A nanobody against a MazG-like pyrophosphohydrolase domain

The surface this nanobody covered was mostly helical, with a short loop running between helices. Aromatic and aliphatic side chains lay toward one end of it and a run of charged ones toward the other. It belonged to an NTP pyrophosphohydrolase MazG-like domain-containing protein from the Terrabacteria group.

The target sequence: MRLQEVQEQVDAWIREHGGYWPEWVLLARLTEEVGEVAAALQRLRGYRPYASQADLAEEVGDVLFILAAFANAQGLHLEECLRQALRKYTQRASTG

The starting nanobody: QVQLQESGGGLVQAGGSLRLSCAASGYSVSSRITGWYRQAPGKEREFVAAINRGGITFYADSVKGRFTISRDNAKNTVYLQMNSLKPEDTAVYYCAAYGSKSDWSIYWGQGTQVTVSS

Folding the sequences together gives this model.
Amino acid sequence: MRLQEVQEQVDAWIREHGGYWPEWVLLARLTEEVGEVAAALQRLRGYRPYASQADLAEEVGDVLFILAAFANAQGLHLEECLRQALRKYTQRASTG
Amino acid sequence: QVQLQESGGGLVQAGGSLRLSCAASGYSVSSRITGWYRQAPGKEREFVAAINRGGITFYADSVKGRFTISRDNAKNTVYLQMNSLKPEDTAVYYCAAYGSKSDWSIYWGQGTQVTVSS
Repeated sequence: MRLQEVQEQVDAWIREHGGYWPEWVLLARLTEEVGEVAAALQRLRGYRPYASQADLAEEVGDVLFILAAFANAQGLHLEECLRQALRKYTQRASTG
Repeated sequence: QVQLQESGGGLVQAGGSLRLSCAASGYSVSSRITGWYRQAPGKEREFVAAINRGGITFYADSVKGRFTISRDNAKNTVYLQMNSLKPEDTAVYYCAAYGSKSDWSIYWGQGTQVTVSS
């Protein structure tokens, strides 16, 4: 699935389910979902009777969903954002 | 069941202050994003402020610097301190709790009237 298709599917879902949250709430939710990934990994590595790889995968999916929602709300294209970051990282590695 | 009960509204002179309270039940105010919206007559409900699970706060531009959202986890209550009130702040103020995980719902309180006279 291409990043453009990811953003389009998230947009369609949100519009069918009441529309976008305010940009500040989307940002708040994004920061929290990243924390949920960390917590899920910690539970999985820390021996928990109910921890599972499926729970970690769920939290990663939530991060992707919210990141796409935030990008849509800001008019950002995730593919271009990533290309710019990779160009920047590659240039820094070359110069050292 | 998520339930939210607002209080603290009333009539106040321009330049004055009010503190709204939102008593929550059915969830912990530290476990979801909780916020405030307002709706003036003839207008759509608009975002005012939110506080996330970690205690980070967010504000609409129109209230930034004048309003402060906070919470008391022991009382399971979220507050909106409103200072330097203007007639434009006149509205019904609603407390809102946001869904978690795949729950894209917003749960609303009944609202409390704030009237700012000039």

Every structure and change in binding I describe came from a computational model, and none was observed in an experiment. Numbering runs sequentially along each chain, with no antibody scheme.

At the start, the binder's CDR3 set Trp104 among the target's hydrophobic residues, with Tyr98 and Ile106 against target Trp21. Binder Ile33, Phe47 and Phe58 lay along the helix carrying target Trp24, Val25 and Ala28, while binder Arg53 and Lys101 paired with target glutamates. Each round made its swaps, always in the binder, on the best design so far and was compared with that design.

For binding to the target, p.Ala50Val/p.Gly99Pro in round one was predicted to be neutral. In CDR2, Ala50 had only grazed target Val25, whereas valine reached Trp24, Val25 and Ala28. Proline in CDR3 kept the backbone hydrogen bond to target Arg29. Binder Asn52 gained hydrogen bonds, but binder Ile33 and Lys101 lost contacts, so the changes may have cancelled. The starting design stayed.

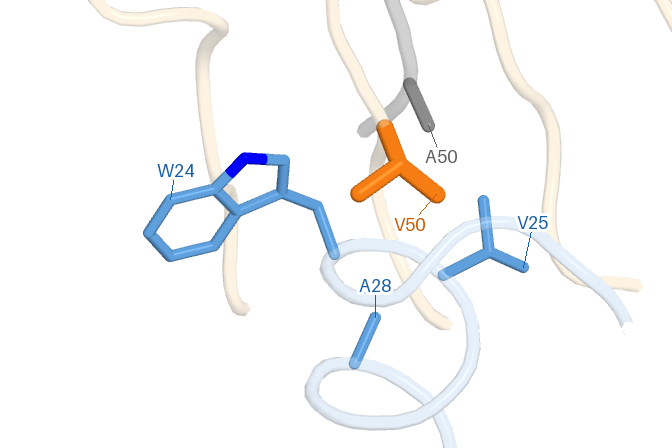
The p.Ala50Val swap beside target Trp24, Val25 and Ala28, with the old side chain gray, the new one orange and the target's residues blue. Throughout, dashed lines are the polar contacts of just the one model drawn; the description keeps to bonds found in a majority of the models.

In round two, the model's guess was that p.Ile33Lys/p.Arg53Ser weakened binding, and neither swap was kept. Ile33 in CDR1 had rested on target Val25, Ala28, Arg29 and Glu32, and Arg53 in CDR2 had formed a salt bridge with Glu36. The variant could not be placed reliably. Putting a charge near Arg29 or removing the salt bridge could each have been costly.

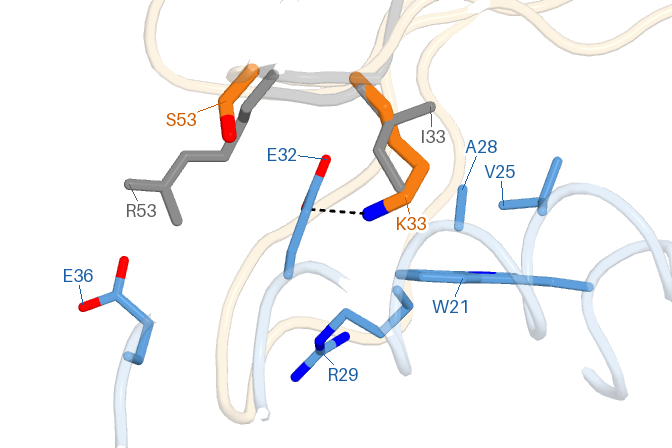
The p.Ile33Lys/p.Arg53Ser swaps with target Trp21, Val25, Ala28, Arg29, Glu32 and Glu36.

When p.Gly54Phe was applied in round three, predicted binding went up. The CDR2 glycine had hardly reached target Glu32, but the ring lay against Glu32 and Gly35. A glycine in a helix leaves an exposed patch that a flat ring can cover, which probably helped. Binder Asn52 also gained hydrogen bonds to target Thr31 and the Ala28 backbone. This became the best design so far.

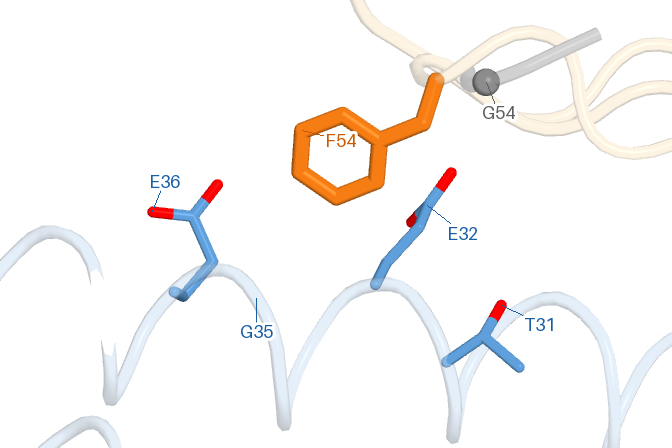
The p.Gly54Phe swap with target Thr31, Glu32, Gly35 and Glu36.

Round four's variant, p.Ile106Ala, gave a predicted loss of affinity and was dropped. Isoleucine had leaned on target Trp21, and alanine made no lasting contact. Binder Tyr98 picked up target Pro22, but binder Phe47 lost Pro22 and Val25, and binder Trp104 lost its backbone hydrogen bond to Trp21. I inferred that the isoleucine helped seat its neighbors too.

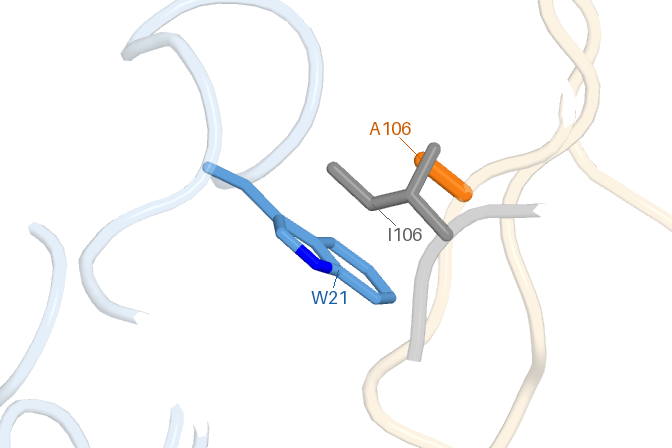
The p.Ile106Ala swap beside target Trp21.

In round five, p.Ile33Tyr/p.Trp104Glu was predicted to be severely detrimental and was discarded. Trp104 had nestled among target Trp13, Ile14, His17, Trp21, Leu26, Phe65 and Ile66, with hydrogen bonds to Gly19 and Trp21. No trustworthy complex emerged. A carboxylate is poorly suited to such a greasy pocket, though tyrosine might also have crowded the helix beside position 33.

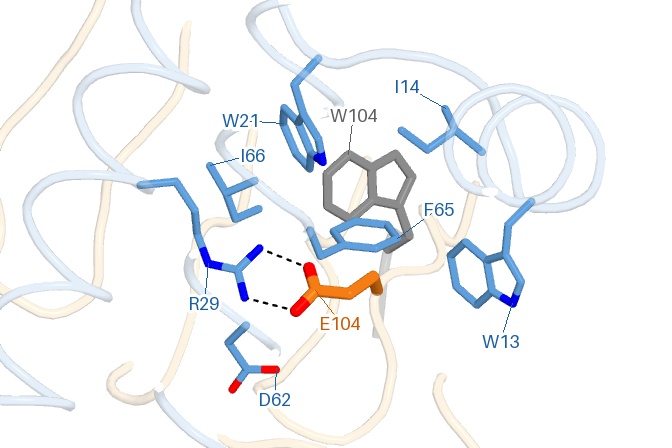
The p.Trp104Glu swap with target Trp13, Ile14, Trp21, Arg29, Asp62, Phe65 and Ile66.

The prediction for round six was that p.Tyr98Glu/p.Ile106Leu greatly weakened binding, so it was set aside. Both original residues had pressed on target Trp21, and Tyr98 on Val25 as well. The variant's position on the target was uncertain. I suspected the charge on a nonpolar patch more than the leucine, but the two were not separated.

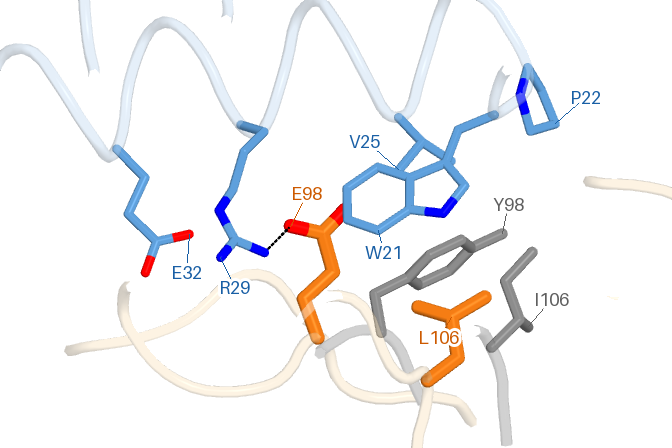
The p.Tyr98Glu/p.Ile106Leu swaps with target Trp21, Pro22, Val25, Arg29 and Glu32.

With p.Phe58Tyr/p.Tyr98Ile in round seven, computed binding went down sharply, and the pair was not kept. Phe58 in CDR2 had covered target Trp24, Leu27 and Ala28. One swap added a hydroxyl there, while the other removed the ring facing target Trp21 and Val25. Without a dependable structure, this round could not say which mattered.

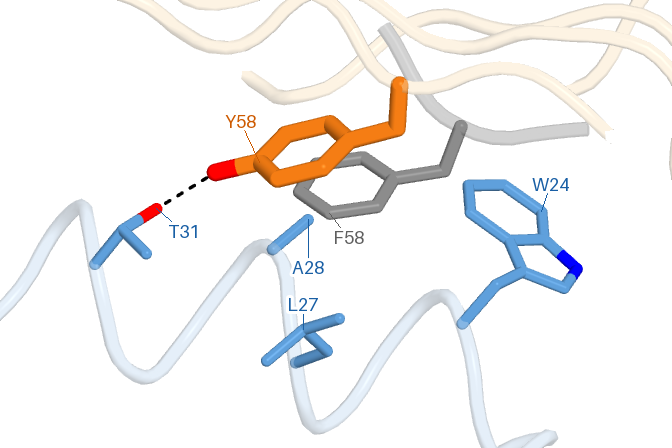
The p.Phe58Tyr swap with target Trp24, Leu27, Ala28 and Thr31.

Variant p.Ala50Gly/p.Tyr98Phe, in round eight, came out at about parity in predicted affinity. Gly50 only brushed target Trp24, while Phe98 retained Trp21 and Val25 and added Pro22 and Trp24. The binder's framework shifted its hold, with Tyr37 and Phe47 leaving target Pro22 and Tyr37 hydrogen bonding to Trp24. The hydroxyl at position 98 thus seemed dispensable. The round three design remained the best so far.

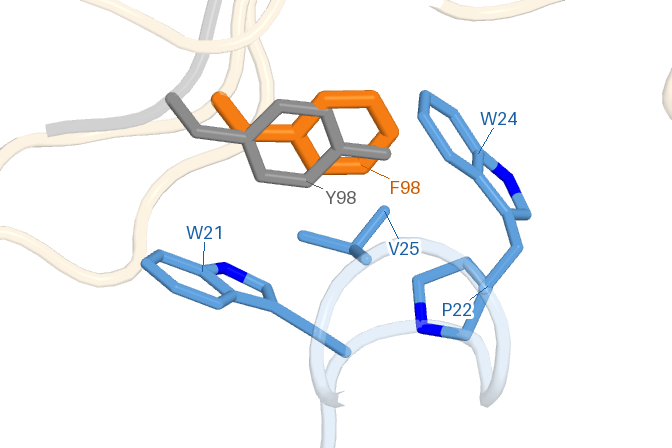
The p.Tyr98Phe swap with target Trp21, Pro22, Trp24 and Val25.

For binding, round nine's p.Ile33Leu/p.Arg53Lys was predicted to be beneficial, and both swaps were carried forward. Leucine touched less than isoleucine had, holding target Ala28 and Arg29. Lysine preserved the backbone hydrogen bond to Glu32 and the salt bridge to Glu36, and also lay against Glu36. Binder Phe54 reached target Glu36 and binder Phe58 reached Thr31, although binder Lys101 lost its hydrogen bond to Arg29. CDR2 may have settled more snugly, but neither swap could be credited alone.

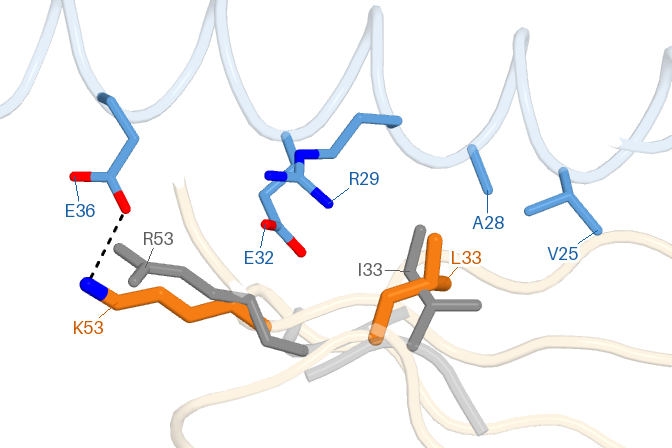
The p.Ile33Leu/p.Arg53Lys swaps with target Val25, Ala28, Arg29, Glu32 and Glu36.

In round ten, the model suggested that p.Thr34His/p.Phe58Tyr strengthened binding, and the pair joined the best design so far. Position 34 in CDR1 made no lasting target contact with either residue. Tyr58 kept the packing on target Trp24, Leu27 and Ala28 and now hydrogen bonded to Thr31, while binder Asn52 closed on Ala28. The new bond was a plausible cause, though histidine could have acted indirectly. In hindsight, p.Tyr98Ile looked the likelier culprit in round seven.

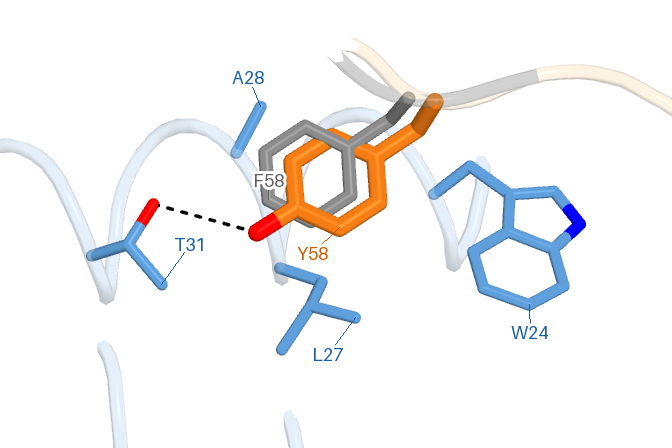
The p.Phe58Tyr swap with target Trp24, Leu27, Ala28 and Thr31.

When p.Ser100Val/p.Ile106Phe was applied in round eleven, predicted binding fell, and the swaps were dropped. Position 100 in CDR3 only skimmed target Arg29 before and after. Phe106, despite its size, made less contact with target Trp21 than isoleucine had. Together with round four, that hinted that this spot needed a particular shape.

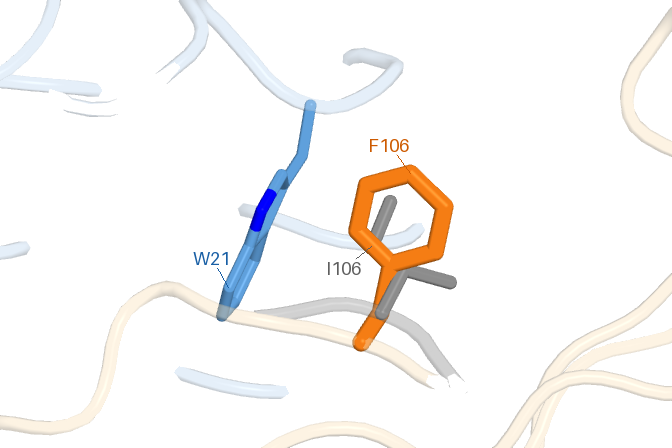
The p.Ile106Phe swap beside target Trp21.

Round twelve's variant, p.Tyr59Ile/p.Trp104Tyr, showed a predicted affinity loss and was not kept. Position 59 in CDR2 gave up a marginal contact with target Trp24. Tyr104 still met target Trp13, Ile14 and Trp21, but lost Leu26, Phe65, Ile66 and the hydrogen bond to the Gly19 backbone. The smaller ring probably could not fill the pocket as the indole had.

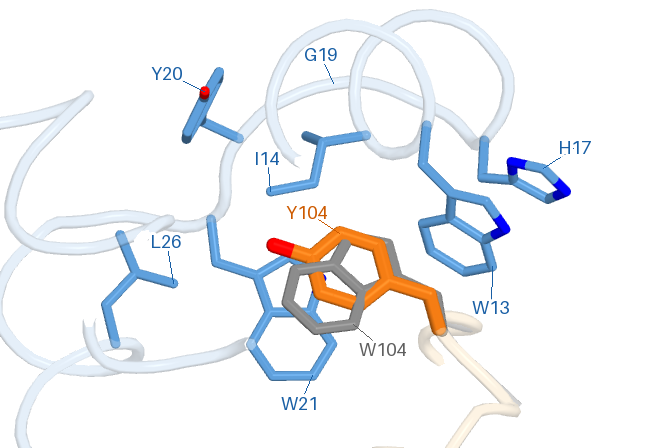
The p.Trp104Tyr swap with target Trp13, Ile14, His17, Gly19, Tyr20, Trp21 and Leu26.

In round thirteen, p.Tyr98Trp/p.Trp104Val was computed to be highly detrimental and was discarded. Both original rings had bordered target Trp21, and the model found no convincing arrangement for their replacements. Valine would be expected to leave much of the pocket empty, and a larger ring at position 98 evidently did not compensate.

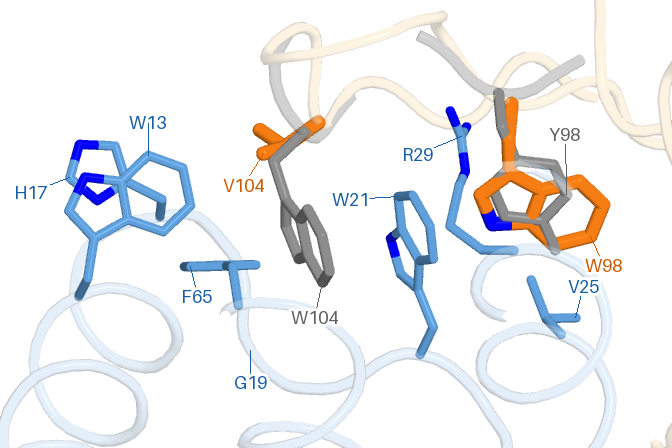
The p.Trp104Val/p.Tyr98Trp swaps with target Trp13, His17, Gly19, Trp21, Val25, Arg29 and Phe65.

The model's guess in round fourteen was that p.Leu33Tyr/p.Tyr58Phe weakened binding a great deal, so neither was retained. Leu33 had sat against target Val25, Ala28 and Arg29, and Tyr58 had bonded to Thr31. The variant had no reliable placement. Since phenylalanine at 58 had served in earlier designs, I suspected that tyrosine at 33 was too bulky.

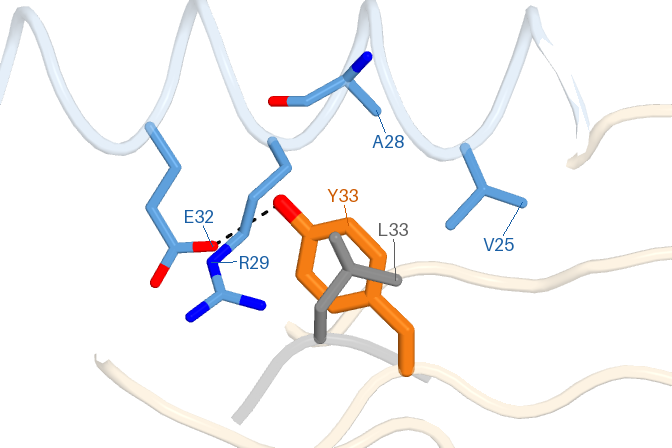
The p.Leu33Tyr swap with target Val25, Ala28, Arg29 and Glu32.

With p.Tyr58Ser in round fifteen, modelled binding went down, and tyrosine stayed. Serine touched target Trp24 and hydrogen bonded to its backbone, but no longer reached Leu27, Ala28 or Thr31. A hydroxyl on so short a side chain apparently could not make up for the lost coverage.

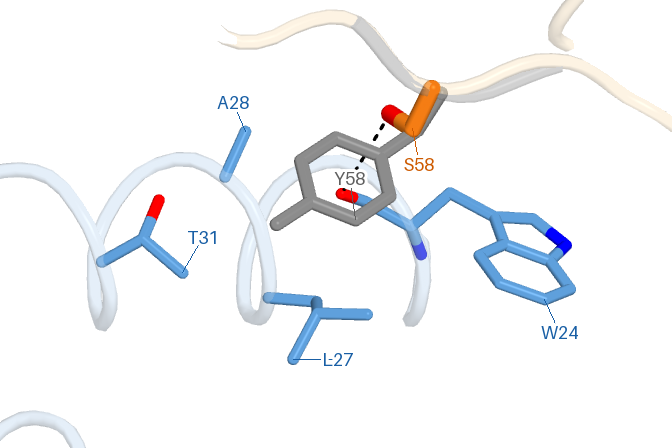
The p.Tyr58Ser swap with target Trp24, Leu27, Ala28 and Thr31.

Variant p.Ser102Gly, in round sixteen, brought a predicted affinity gain and became the best design so far. The CDR3 serine had made no steady contact, and glycine merely grazed target Trp13, so direct contacts explained little. Binder Trp104 did regain target His17. Glycine permits backbone angles that other residues resist, and it may have let the loop seat the tryptophan more easily.

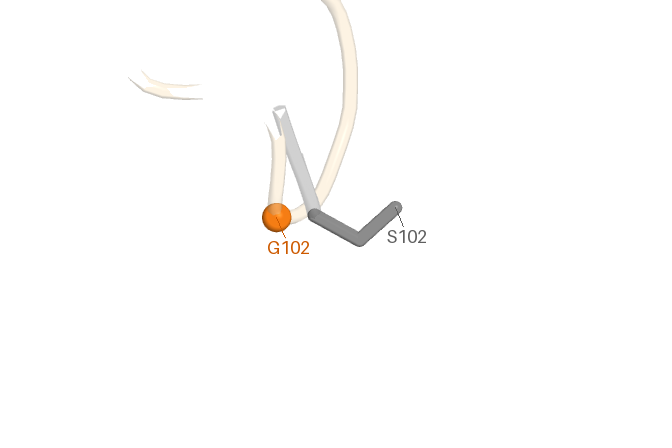
The p.Ser102Gly swap, with no target residue close enough to be drawn.

For binding to the target, round seventeen's p.Tyr58Leu was predicted to be detrimental, and it was dropped. Leucine still packed against target Trp24, Leu27 and Ala28, but could not hydrogen bond to Thr31. The missing bond, or the loss of a long, flat side chain, might have accounted for the decline.

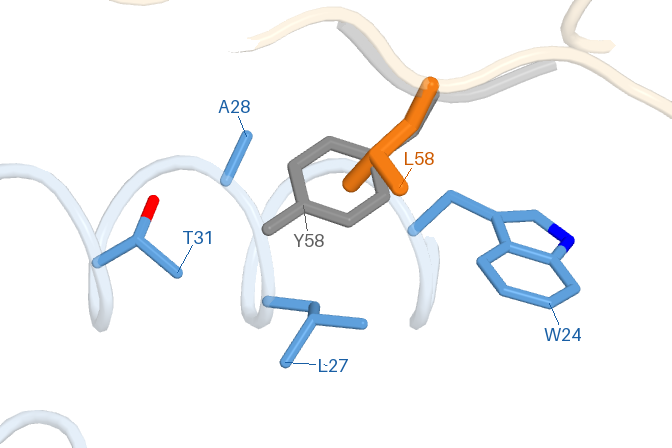
The p.Tyr58Leu swap with target Trp24, Leu27, Ala28 and Thr31.

In round eighteen, the prediction was that p.Tyr59Trp/p.Trp104Asp greatly weakened binding, and the pair was discarded. Position 59 remained barely in touch with target Trp24. Asp104 held only target Trp13 and His17, losing the rest of the pocket and the hydrogen bonds, and binder Lys101 lost a salt bridge to target Asp62. The short, charged side chain at 104 was the likely cause.

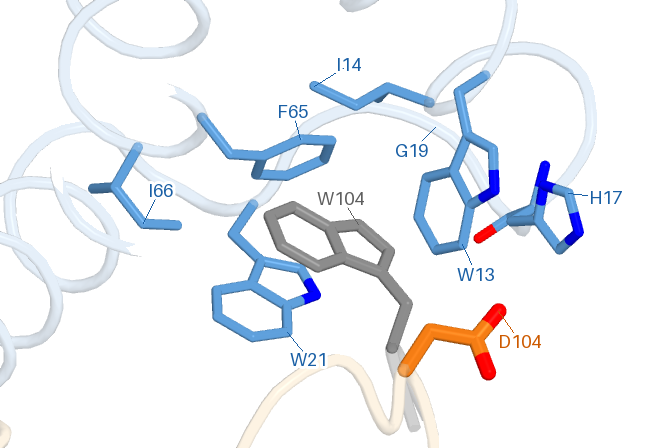
The p.Trp104Asp swap with target Trp13, Ile14, His17, Gly19, Trp21, Phe65 and Ile66.

When p.Tyr58Met/p.Tyr59Phe was applied in round nineteen, predicted binding stayed about flat, and the best design so far was unchanged. Methionine covered target Trp24, Leu27 and Ala28 without bonding to Thr31, Phe59 just brushed Trp24, and binder Leu33 lost target Ala28. The Thr31 bond was therefore apparently not essential. Perhaps flexible methionine fitted better than branched leucine, although the contacts did not distinguish them and Phe59 might have contributed.

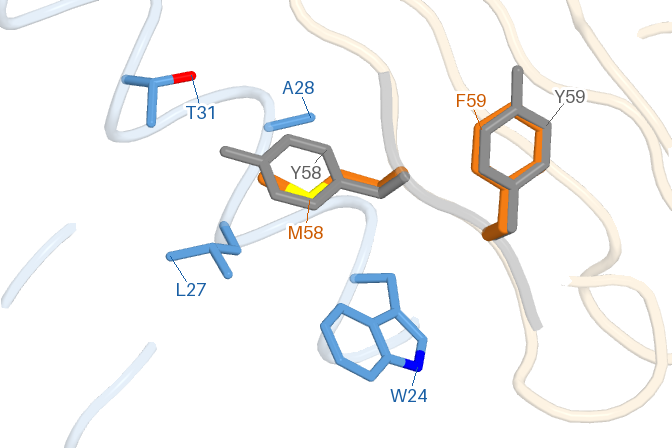
The p.Tyr58Met/p.Tyr59Phe swaps with target Trp24, Leu27, Ala28 and Thr31.

The best design overall was the one from round sixteen, carrying p.Ile33Leu/p.Thr34His/p.Arg53Lys/p.Gly54Phe/p.Phe58Tyr/p.Ser102Gly. It was predicted to bind far better than the start, with moderate confidence in its modelled interface.

Its sequence: QVQLQESGGGLVQAGGSLRLSCAASGYSVSSRLHGWYRQAPGKEREFVAAINKFGITYYADSVKGRFTISRDNAKNTVYLQMNSLKPEDTAVYYCAAYGSKGDWSIYWGQGTQVTVSS

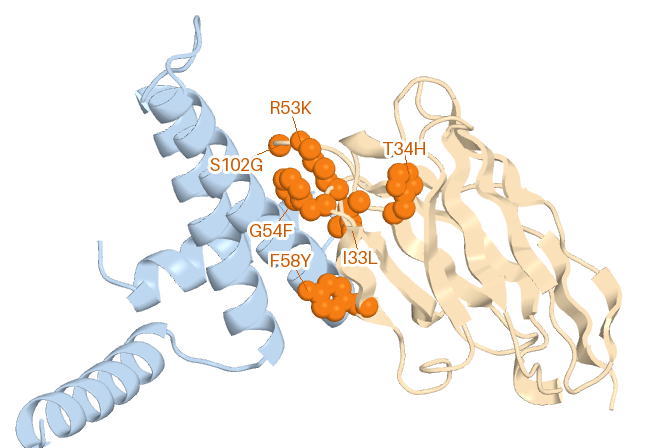
The whole final complex, with the target pale blue, the binder pale orange and the side chains that differ from the start as orange spheres.

So what did this target want from a binder? The predictions favored tryptophan at binder position 104, filling the pocket lined by target Trp13, Ile14, Trp21, Leu26, Phe65 and Ile66. Every variant that replaced it fared worse, though each carried a second swap. Around target Trp21, they favored tyrosine or phenylalanine at binder position 98 and isoleucine at 106, with glycine at 102 in the same loop.

Along the target helix, they favored leucine or isoleucine at binder position 33, and at 58 a side chain long enough to cover Trp24, Leu27 and Ala28. Tyrosine did that while bonding to Thr31, and methionine was comparable alongside Phe59. Toward the acidic end, they favored binder Phe54 over target Gly35, a positive charge at binder position 53 facing Glu36, and the unchanged binder Lys101, which ended up paired with target Glu33, Glu59 and Asp62.

The predictions disfavored serine or leucine at binder position 58 and alanine at 106. On the less direct evidence of paired swaps, they also argued against acidic residues at 98 or 104, isoleucine at 98, anything smaller than tryptophan at 104, phenylalanine at 106, and lysine or tyrosine at 33.